Scientist: The target is a DUF4377 domain-containing protein from Haliscomenobacter: MRNSTILLMALFLLLGCQKEVKTLEEGVFIRIENTSKYTYQDIKVSITEEKFYEPLAPGTSSAYQRFSKAFRYAYIELKINNKRYGLQPIDYVGEEELKDGKYTYQLNVEDTSSLSRQLNLTFKKD

The starting antibody Fv, numbered sequentially along each chain, is: VH: QVQLVQSGAEVKKPGASVKVSCKAFGYTFTDPYVHWVRQAPGQGLEWVGWINTDDGKTNYAQKFQGRVTMTRDTSISTAYMELSRLRSDDTAVYYCARFGTDDGTKQYSSYWGQGTMVTVSS VL: DIQMTQSPSSVSASVGDRVTIACRASQSFRAPLNWYQQRPGKAPQLLIYAIFLLASGVPSRFSGSGSGTDFTLTINSLQPEDFATYYCQQLHNGVLTFGGGTKLEIK

Computed backbone of the complex, before any changes:
Amino acid sequence: MRNSTILLMALFLLLGCQKEVKTLEEGVFIRIENTSKYTYQDIKVSITEEKFYEPLAPGTSSAYQRFSKAFRYAYIELKINNKRYGLQPIDYVGEEELKDGKYTYQLNVEDTSSLSRQLNLTFKKD
Amino acid sequence: QVQLVQSGAEVKKPGASVKVSCKAFGYTFTDPYVHWVRQAPGQGLEWVGWINTDDGKTNYAQKFQGRVTMTRDTSISTAYMELSRLRSDDTAVYYCARFGTDDGTKQYSSYWGQGTMVTVSS
Amino acid sequence: DIQMTQSPSSVSASVGDRVTIACRASQSFRAPLNWYQQRPGKAPQLLIYAIFLLASGVPSRFSGSGSGTDFTLTINSLQPEDFATYYCQQLHNGVLTFGGGTKLEIK
């Protein structure tokens, strides 16, 4: 019963998709891109709220997720081979809120044999 | 290697002003902020404020509003903190500090000046 | 403004001991907590950032943990050079806040 209702609602939404795509630009949408040679797991992004992203193979990007507000940086944690990696936002003080649109946090790790567990973030507007 | 070098110790009378300098060498930070932190003898760390060295914007702890002025001279990579209407409880070591990801190591780091002792006594 | 409460304010310990230092923020926010070590007569130095990440050159006997309002610094197998004062620190809305410090002394 619920699966059939969800399928009918999904089909209805797909038929109106092009109209709602134009209105879906309202809000701040963030995806993760894995620019490393390692698989990322347990991806957590903390801004005003905490969101989790699917595991990412090397060179792949996640689906977008909507945030009520976001910045060029976020507190981000993930795992590579069961080891915890993270980053500290560099610009705490004067960070401007992102305008409505789509954005990518590109995350890189050069070498997992290093003692450093710091992620490298490159911010991109899409 | 990043280094912050501060001006020398100062002895002042109550009611005077002091201006402490902080010169950066070997800077490779992406973060433009210089923080000022003081430490009275035997006491903890107390944040005074920061200056953004790119645009000159400042933010001061409420305790110091109206008495502190932070400036910078980008041509000589130097930040300044001036504290006016000094009183004996302003006696402290004043540090400048920078935080951010080092472009060379790609790792978050902190760099602190050696500290400037300011003594306020009659 | 966020207030940071460290406990204990001081601790006496021996070389080889395990020590845990606590830091509590007055409210939760999304910025991570940092730890600084200050040896007598020296400027503070970054020890741990982003809650759990060791700063460059910091030995693995140091570790950080926590979330929300409650954070801990743990030192396993104390060494003579670890006797110092430790400060937690957060930055929120452009205001930098330190804890009151924890002095670690030789027993």

Colleague: The structures and binding effects here are all model predictions, so experiments might show something different.

Scientist: Does the light F52→Q mutant match, exceed or fall short of the starting design's binding?

Colleague: It falls far short in the prediction. Light F52, in CDR-L2, lies against target E77, R84 and Y85, and the mutant has no reliable pose. A flexible, polar glutamine probably cannot cover that strand surface as an aromatic ring does. The start remains our reference.

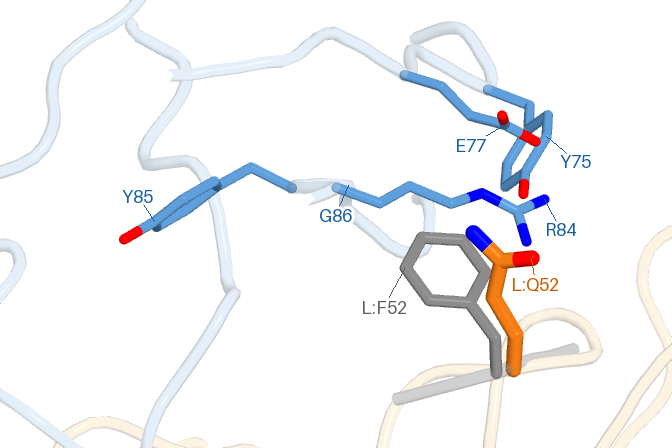
Light F52→Q laid onto the earlier pose near target E77, R84 and Y85, with the old side chain gray, the new one orange and target residues blue. Here and below, any dashes link polar atoms that lie close in one sampled model; the text follows the consensus of the predictions, so the two can differ.

Scientist: How does light N34→D rate: helpful, harmful or neutral?

Colleague: It is predicted to help, and becomes the reference. Both side chains at this CDR-L1 position hydrogen-bond to target Q88, though light A50 loses its backbone bond to that residue. Aspartate has nearly the same shape, and its charge may make it a better acceptor for the glutamine's amide.

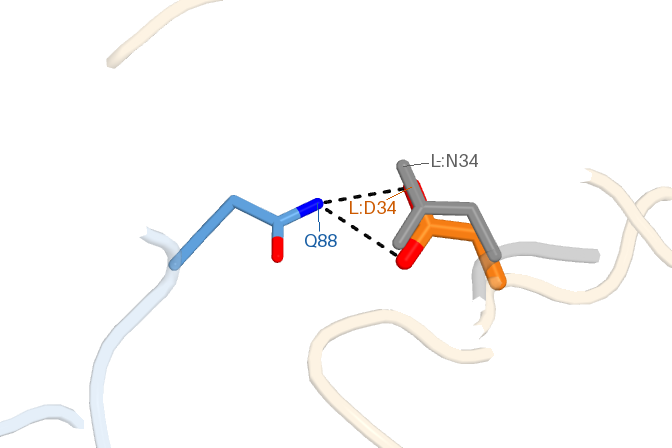
Light N34→D beside target Q88.

Scientist: Any binding penalty from light R30→A, Y49→N and G94→Y together?

Colleague: Yes, a large predicted penalty. In the reference, light R30 rests on target I47 and T48, framework residue light Y49 hydrogen-bonds to target Q118, and light G94 bonds backbone to backbone with target D91. The mutant cannot be placed with confidence. Shortened side chains or crowding at the former glycine could each be responsible.

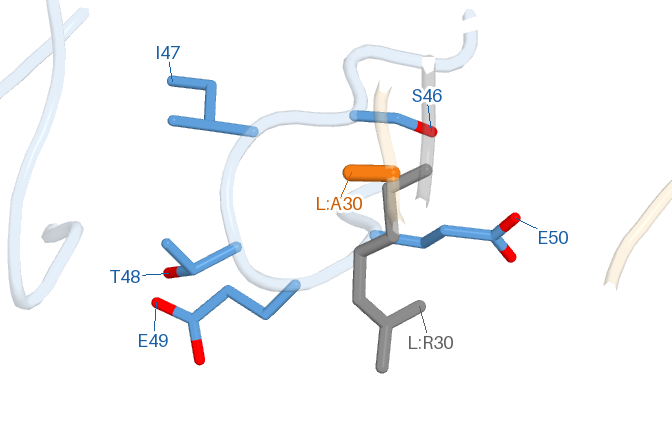
Light R30→A near target I47, T48 and E49.

Scientist: With light D34→N, Y49→K and N93→Q, does binding hold, rise or fall?

Colleague: Predicted binding falls sharply, with no trustworthy pose. The replacements disturb hydrogen-bonding positions: light D34 bonds to target Q88, light Y49 to target Q118, and the light N93 backbone to target D91. Undoing the helpful aspartate probably contributes, but the effects cannot be separated.

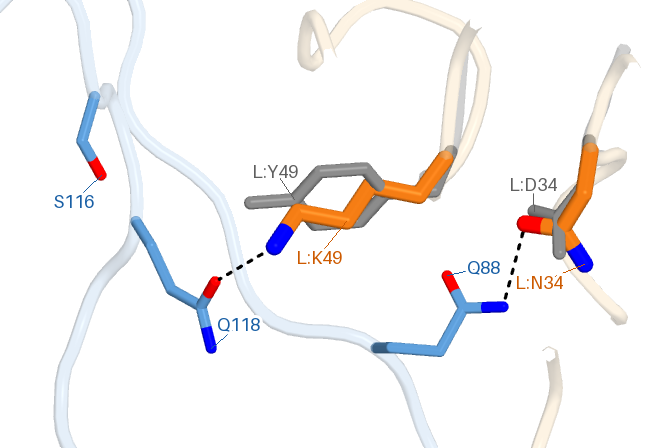
Light Y49→K and D34→N with target Q88, S116 and Q118.

Scientist: Does heavy G104→P help, hurt or make no difference?

Colleague: It hurts modelled binding. Neither residue keeps steady contact with the target from this CDR-H3 position. Elsewhere, light Y49 gains contact with target Q88, but heavy Y108 loses its backbone bond to target Q118 and light P32 leaves target Y75. Proline may restrict a loop shape that glycine allows.

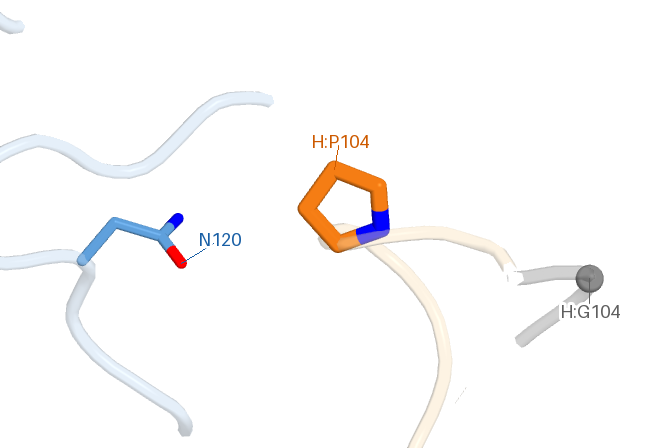
Heavy G104→P near target N120, with the old binder laid onto the new pose.

Scientist: Is there a binding cost to heavy Y108→K?

Colleague: None; it is a predicted bonus, and this mutant becomes the reference, keeping light D34. The tyrosine lies against target Q88 and bonds through its backbone to target Q118, whereas lysine hydrogen-bonds to Q88. Nearby, heavy T105 and Q107 settle against target L115 and the heavy K106 backbone bonds to target S116, while light L53 leaves target G86. The gain may come from both the polar contact and the resettled loop.

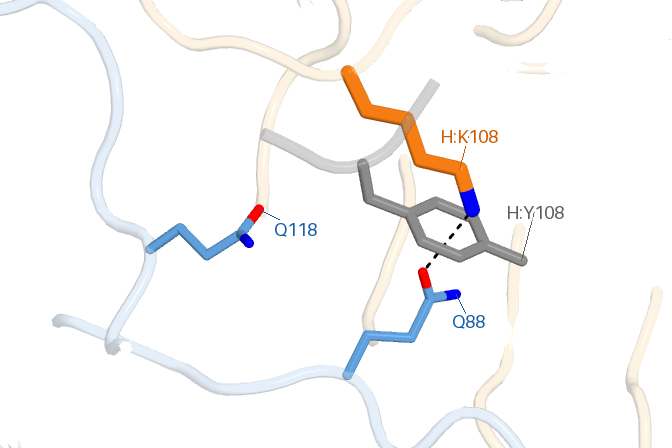
Heavy Y108→K with target Q88 and Q118.

Scientist: Does heavy T105→I with light R30→M and A50→W match, beat or trail the reference?

Colleague: It trails far behind in predicted binding, and its pose is uncertain. In the reference, heavy T105 touches target L115 and shares a backbone bond with S116. Light R30 now meets target F71 and forms salt bridges with D91 and E95, which methionine cannot do. Light A50 sits against target Q88, where tryptophan may not fit. Any of these replacements could matter.

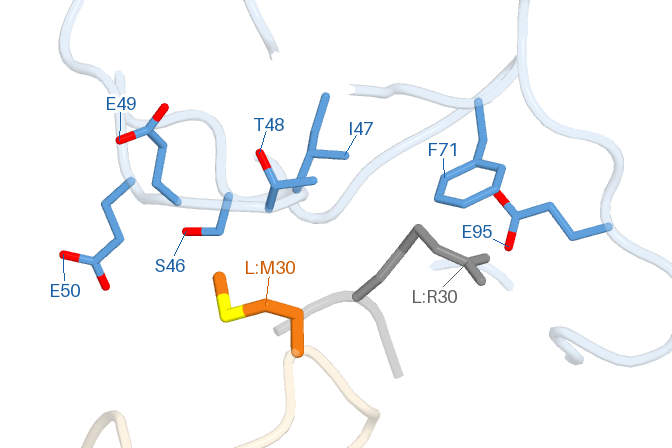
Light R30→M near target T48, E49, F71 and E95.

Scientist: How would you rate light Y49→W, I51→P and L53→F together?

Colleague: Very harmful, by the prediction, with no dependable pose. Light Y49 touches target Q88 and hydrogen-bonds to Q118, light I51 meets target Y75, and light L53 lies along target R117 and Q118. Larger rings might crowd this surface, or proline might distort CDR-L2.

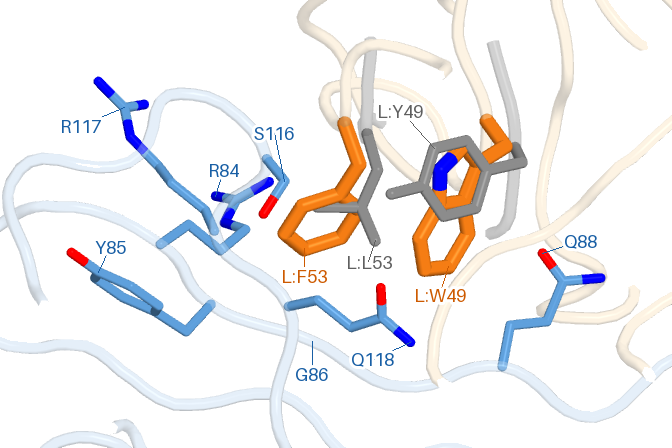
Light L53→F and Y49→W near target G86, Q88, R117 and Q118.

Scientist: Any penalty from heavy K106→R?

Colleague: Yes, a large computed one. The lysine's backbone bond to target S116 gives way to an arginine hydrogen bond with target N120. Heavy W50 gains contact with target V93, and light L53 with target G86. However, heavy T105 leaves target L115, and target D91 loses its salt bridge to light R30 and its bond to the light N93 backbone. Those losses may outweigh the gains, even though the charge is conserved.

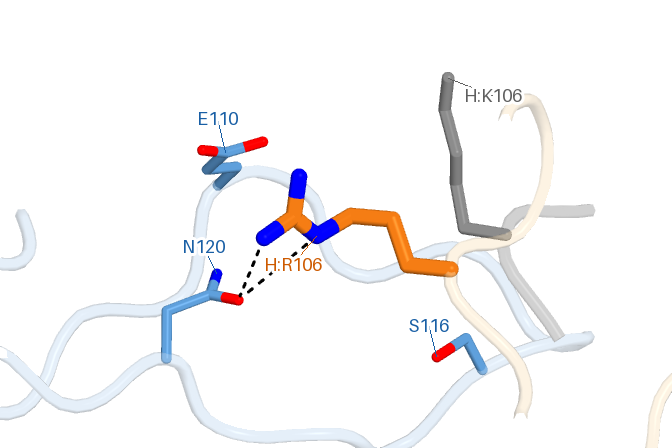
Heavy K106→R with target E110, S116 and N120.

Scientist: Does heavy T101→Y retain the reference's binding, exceed it or fall short?

Colleague: It is predicted to fall short. The threonine in CDR-H3 has no lasting target contact, while tyrosine reaches target Q118. That added contact does not explain the decline.

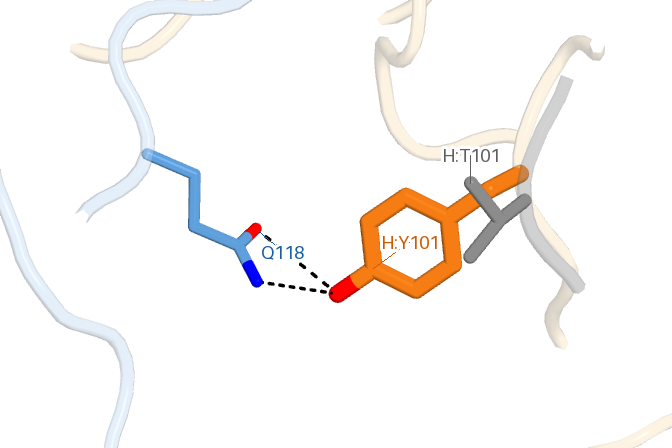
Heavy T101→Y beside target Q118.

Scientist: Is heavy K108→L helpful, harmful or neutral?

Colleague: Harmful, in the model. Lysine hydrogen-bonds to target Q88, but leucine only grazes it, and light L53 loses contact with target Q118. Since tyrosine also does worse than lysine in this background, a flexible hydrogen-bond donor seems to suit the present pose.

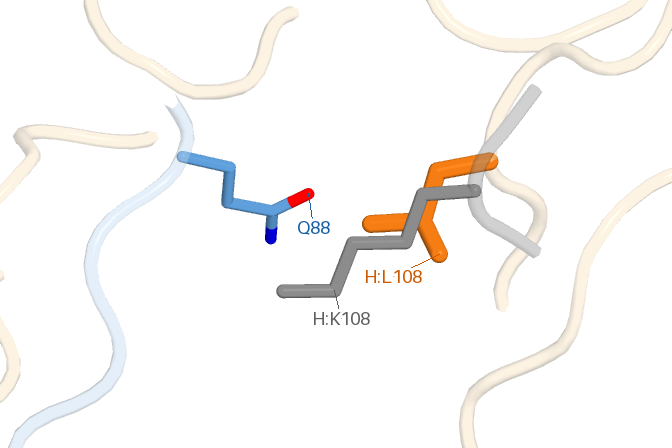
Heavy K108→L beside target Q88.

Scientist: Does combining heavy Y33→L with light F29→Q and L53→S cost any binding?

Colleague: Yes, the expected cost is large, and no convincing pose emerges. Heavy Y33, in CDR-H1, rests on target Y92, and light L53 on target R117 and Q118, so smaller side chains may leave gaps. Light F29 has no consistent target contact but might support its own loop. The blame cannot be divided among them.

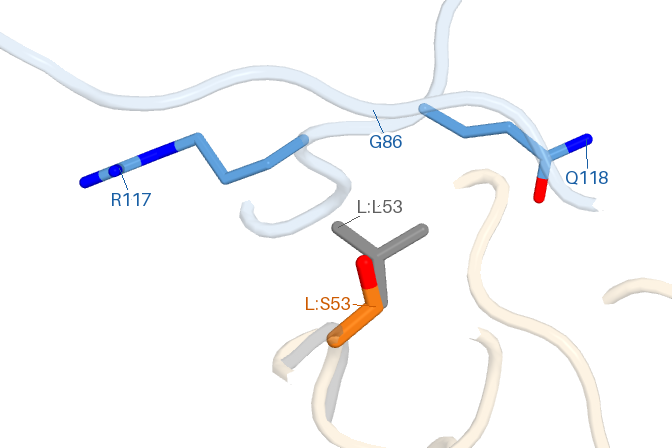
Light L53→S laid onto the earlier pose near target G86, R117 and Q118.

Scientist: Do heavy T101→Y, K106→R and K108→Y together match, exceed or fall short of the reference?

Colleague: They exceed its predicted binding, making this the new reference. The pose shifts. Where threonine had no steady partner, heavy Y101 nestles among target Y73, L87, Q88, I90 and Q118 and hydrogen-bonds to the Q88 backbone. Heavy R106 trades the backbone bond to target S116 for one to Q118, lies against N120 and bonds to the L121 backbone. Heavy Y108 replaces lysine's bond to target Q88 with packing and regains its backbone bond to Q118.

Heavy Y33 and H35 let go of target Y92, while heavy Y33 engages target D91 and heavy W50 meets target V93. Each replacement alone is unfavorable in the previous reference, so they appear to cooperate, perhaps through the shifted pose.

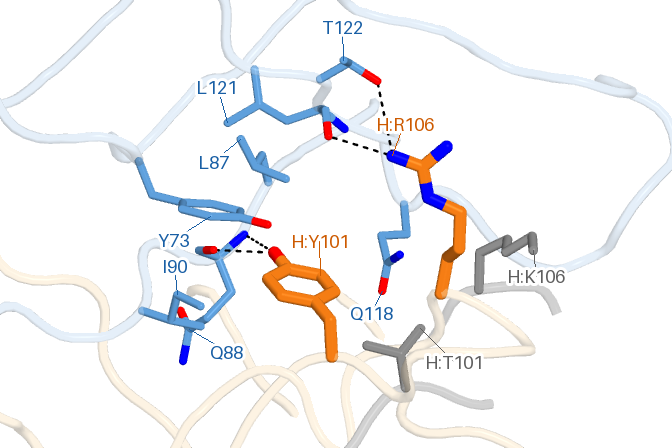
Heavy T101→Y and K106→R near target Y73, L87, Q88, I90, Q118 and L121, with the old binder laid onto the new pose.

Scientist: Does heavy R106→I help, hurt or change nothing?

Colleague: It hurts predicted binding badly. Isoleucine keeps the backbone bond to target Q118 and touches Q118 and N120, but cannot reproduce arginine's bond to the target L121 backbone. Heavy Y33 also loses target D91, and heavy Y101 loses target Q118. Arginine's reach and polar tip probably help hold this pose together.

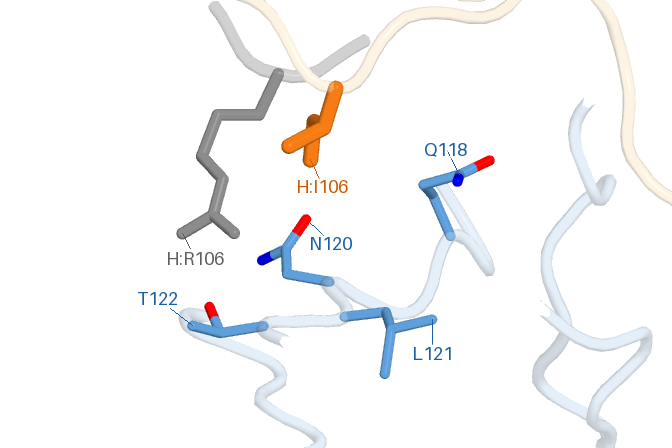
Heavy R106→I with target Q118, N120 and L121.

Scientist: Which design is best overall?

Colleague: The one carrying light N34→D, heavy T101→Y and heavy K106→R, with heavy 108 back at its original tyrosine. Its predicted binding is far better than the start's, and its modelled interface is confident: VH: QVQLVQSGAEVKKPGASVKVSCKAFGYTFTDPYVHWVRQAPGQGLEWVGWINTDDGKTNYAQKFQGRVTMTRDTSISTAYMELSRLRSDDTAVYYCARFGYDDGTRQYSSYWGQGTMVTVSS VL: DIQMTQSPSSVSASVGDRVTIACRASQSFRAPLDWYQQRPGKAPQLLIYAIFLLASGVPSRFSGSGSGTDFTLTINSLQPEDFATYYCQQLHNGVLTFGGGTKLEIK

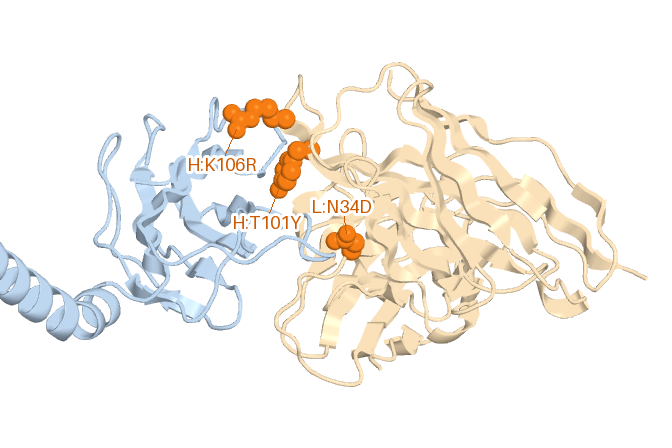
The whole final complex, with the target pale blue, the binder pale orange and side chains that differ from the start as orange spheres.

Scientist: So what does this target want from a binder?

Colleague: The predictions favor surrounding target Q88 and Q118 with hydrogen bonds and close packing. On the light chain, that means an acidic acceptor at 34 and an aromatic ring at 52 over the neighboring strands. The best design also keeps tyrosine at light 49, a small residue at 50 and aliphatic side chains at 51 and 53, although these are changed only in combinations.

On the heavy chain, they favor tyrosine at 101, arginine at 106 and tyrosine at 108 as a set. Without the first two, lysine is preferred at 108. They argue against introducing that set piecemeal, against proline at heavy 104, and against trading the polar tips at heavy 106 or 108 for branched hydrophobic side chains. They also disfavor glutamine at light 52 and replacing several light-chain contact residues at once.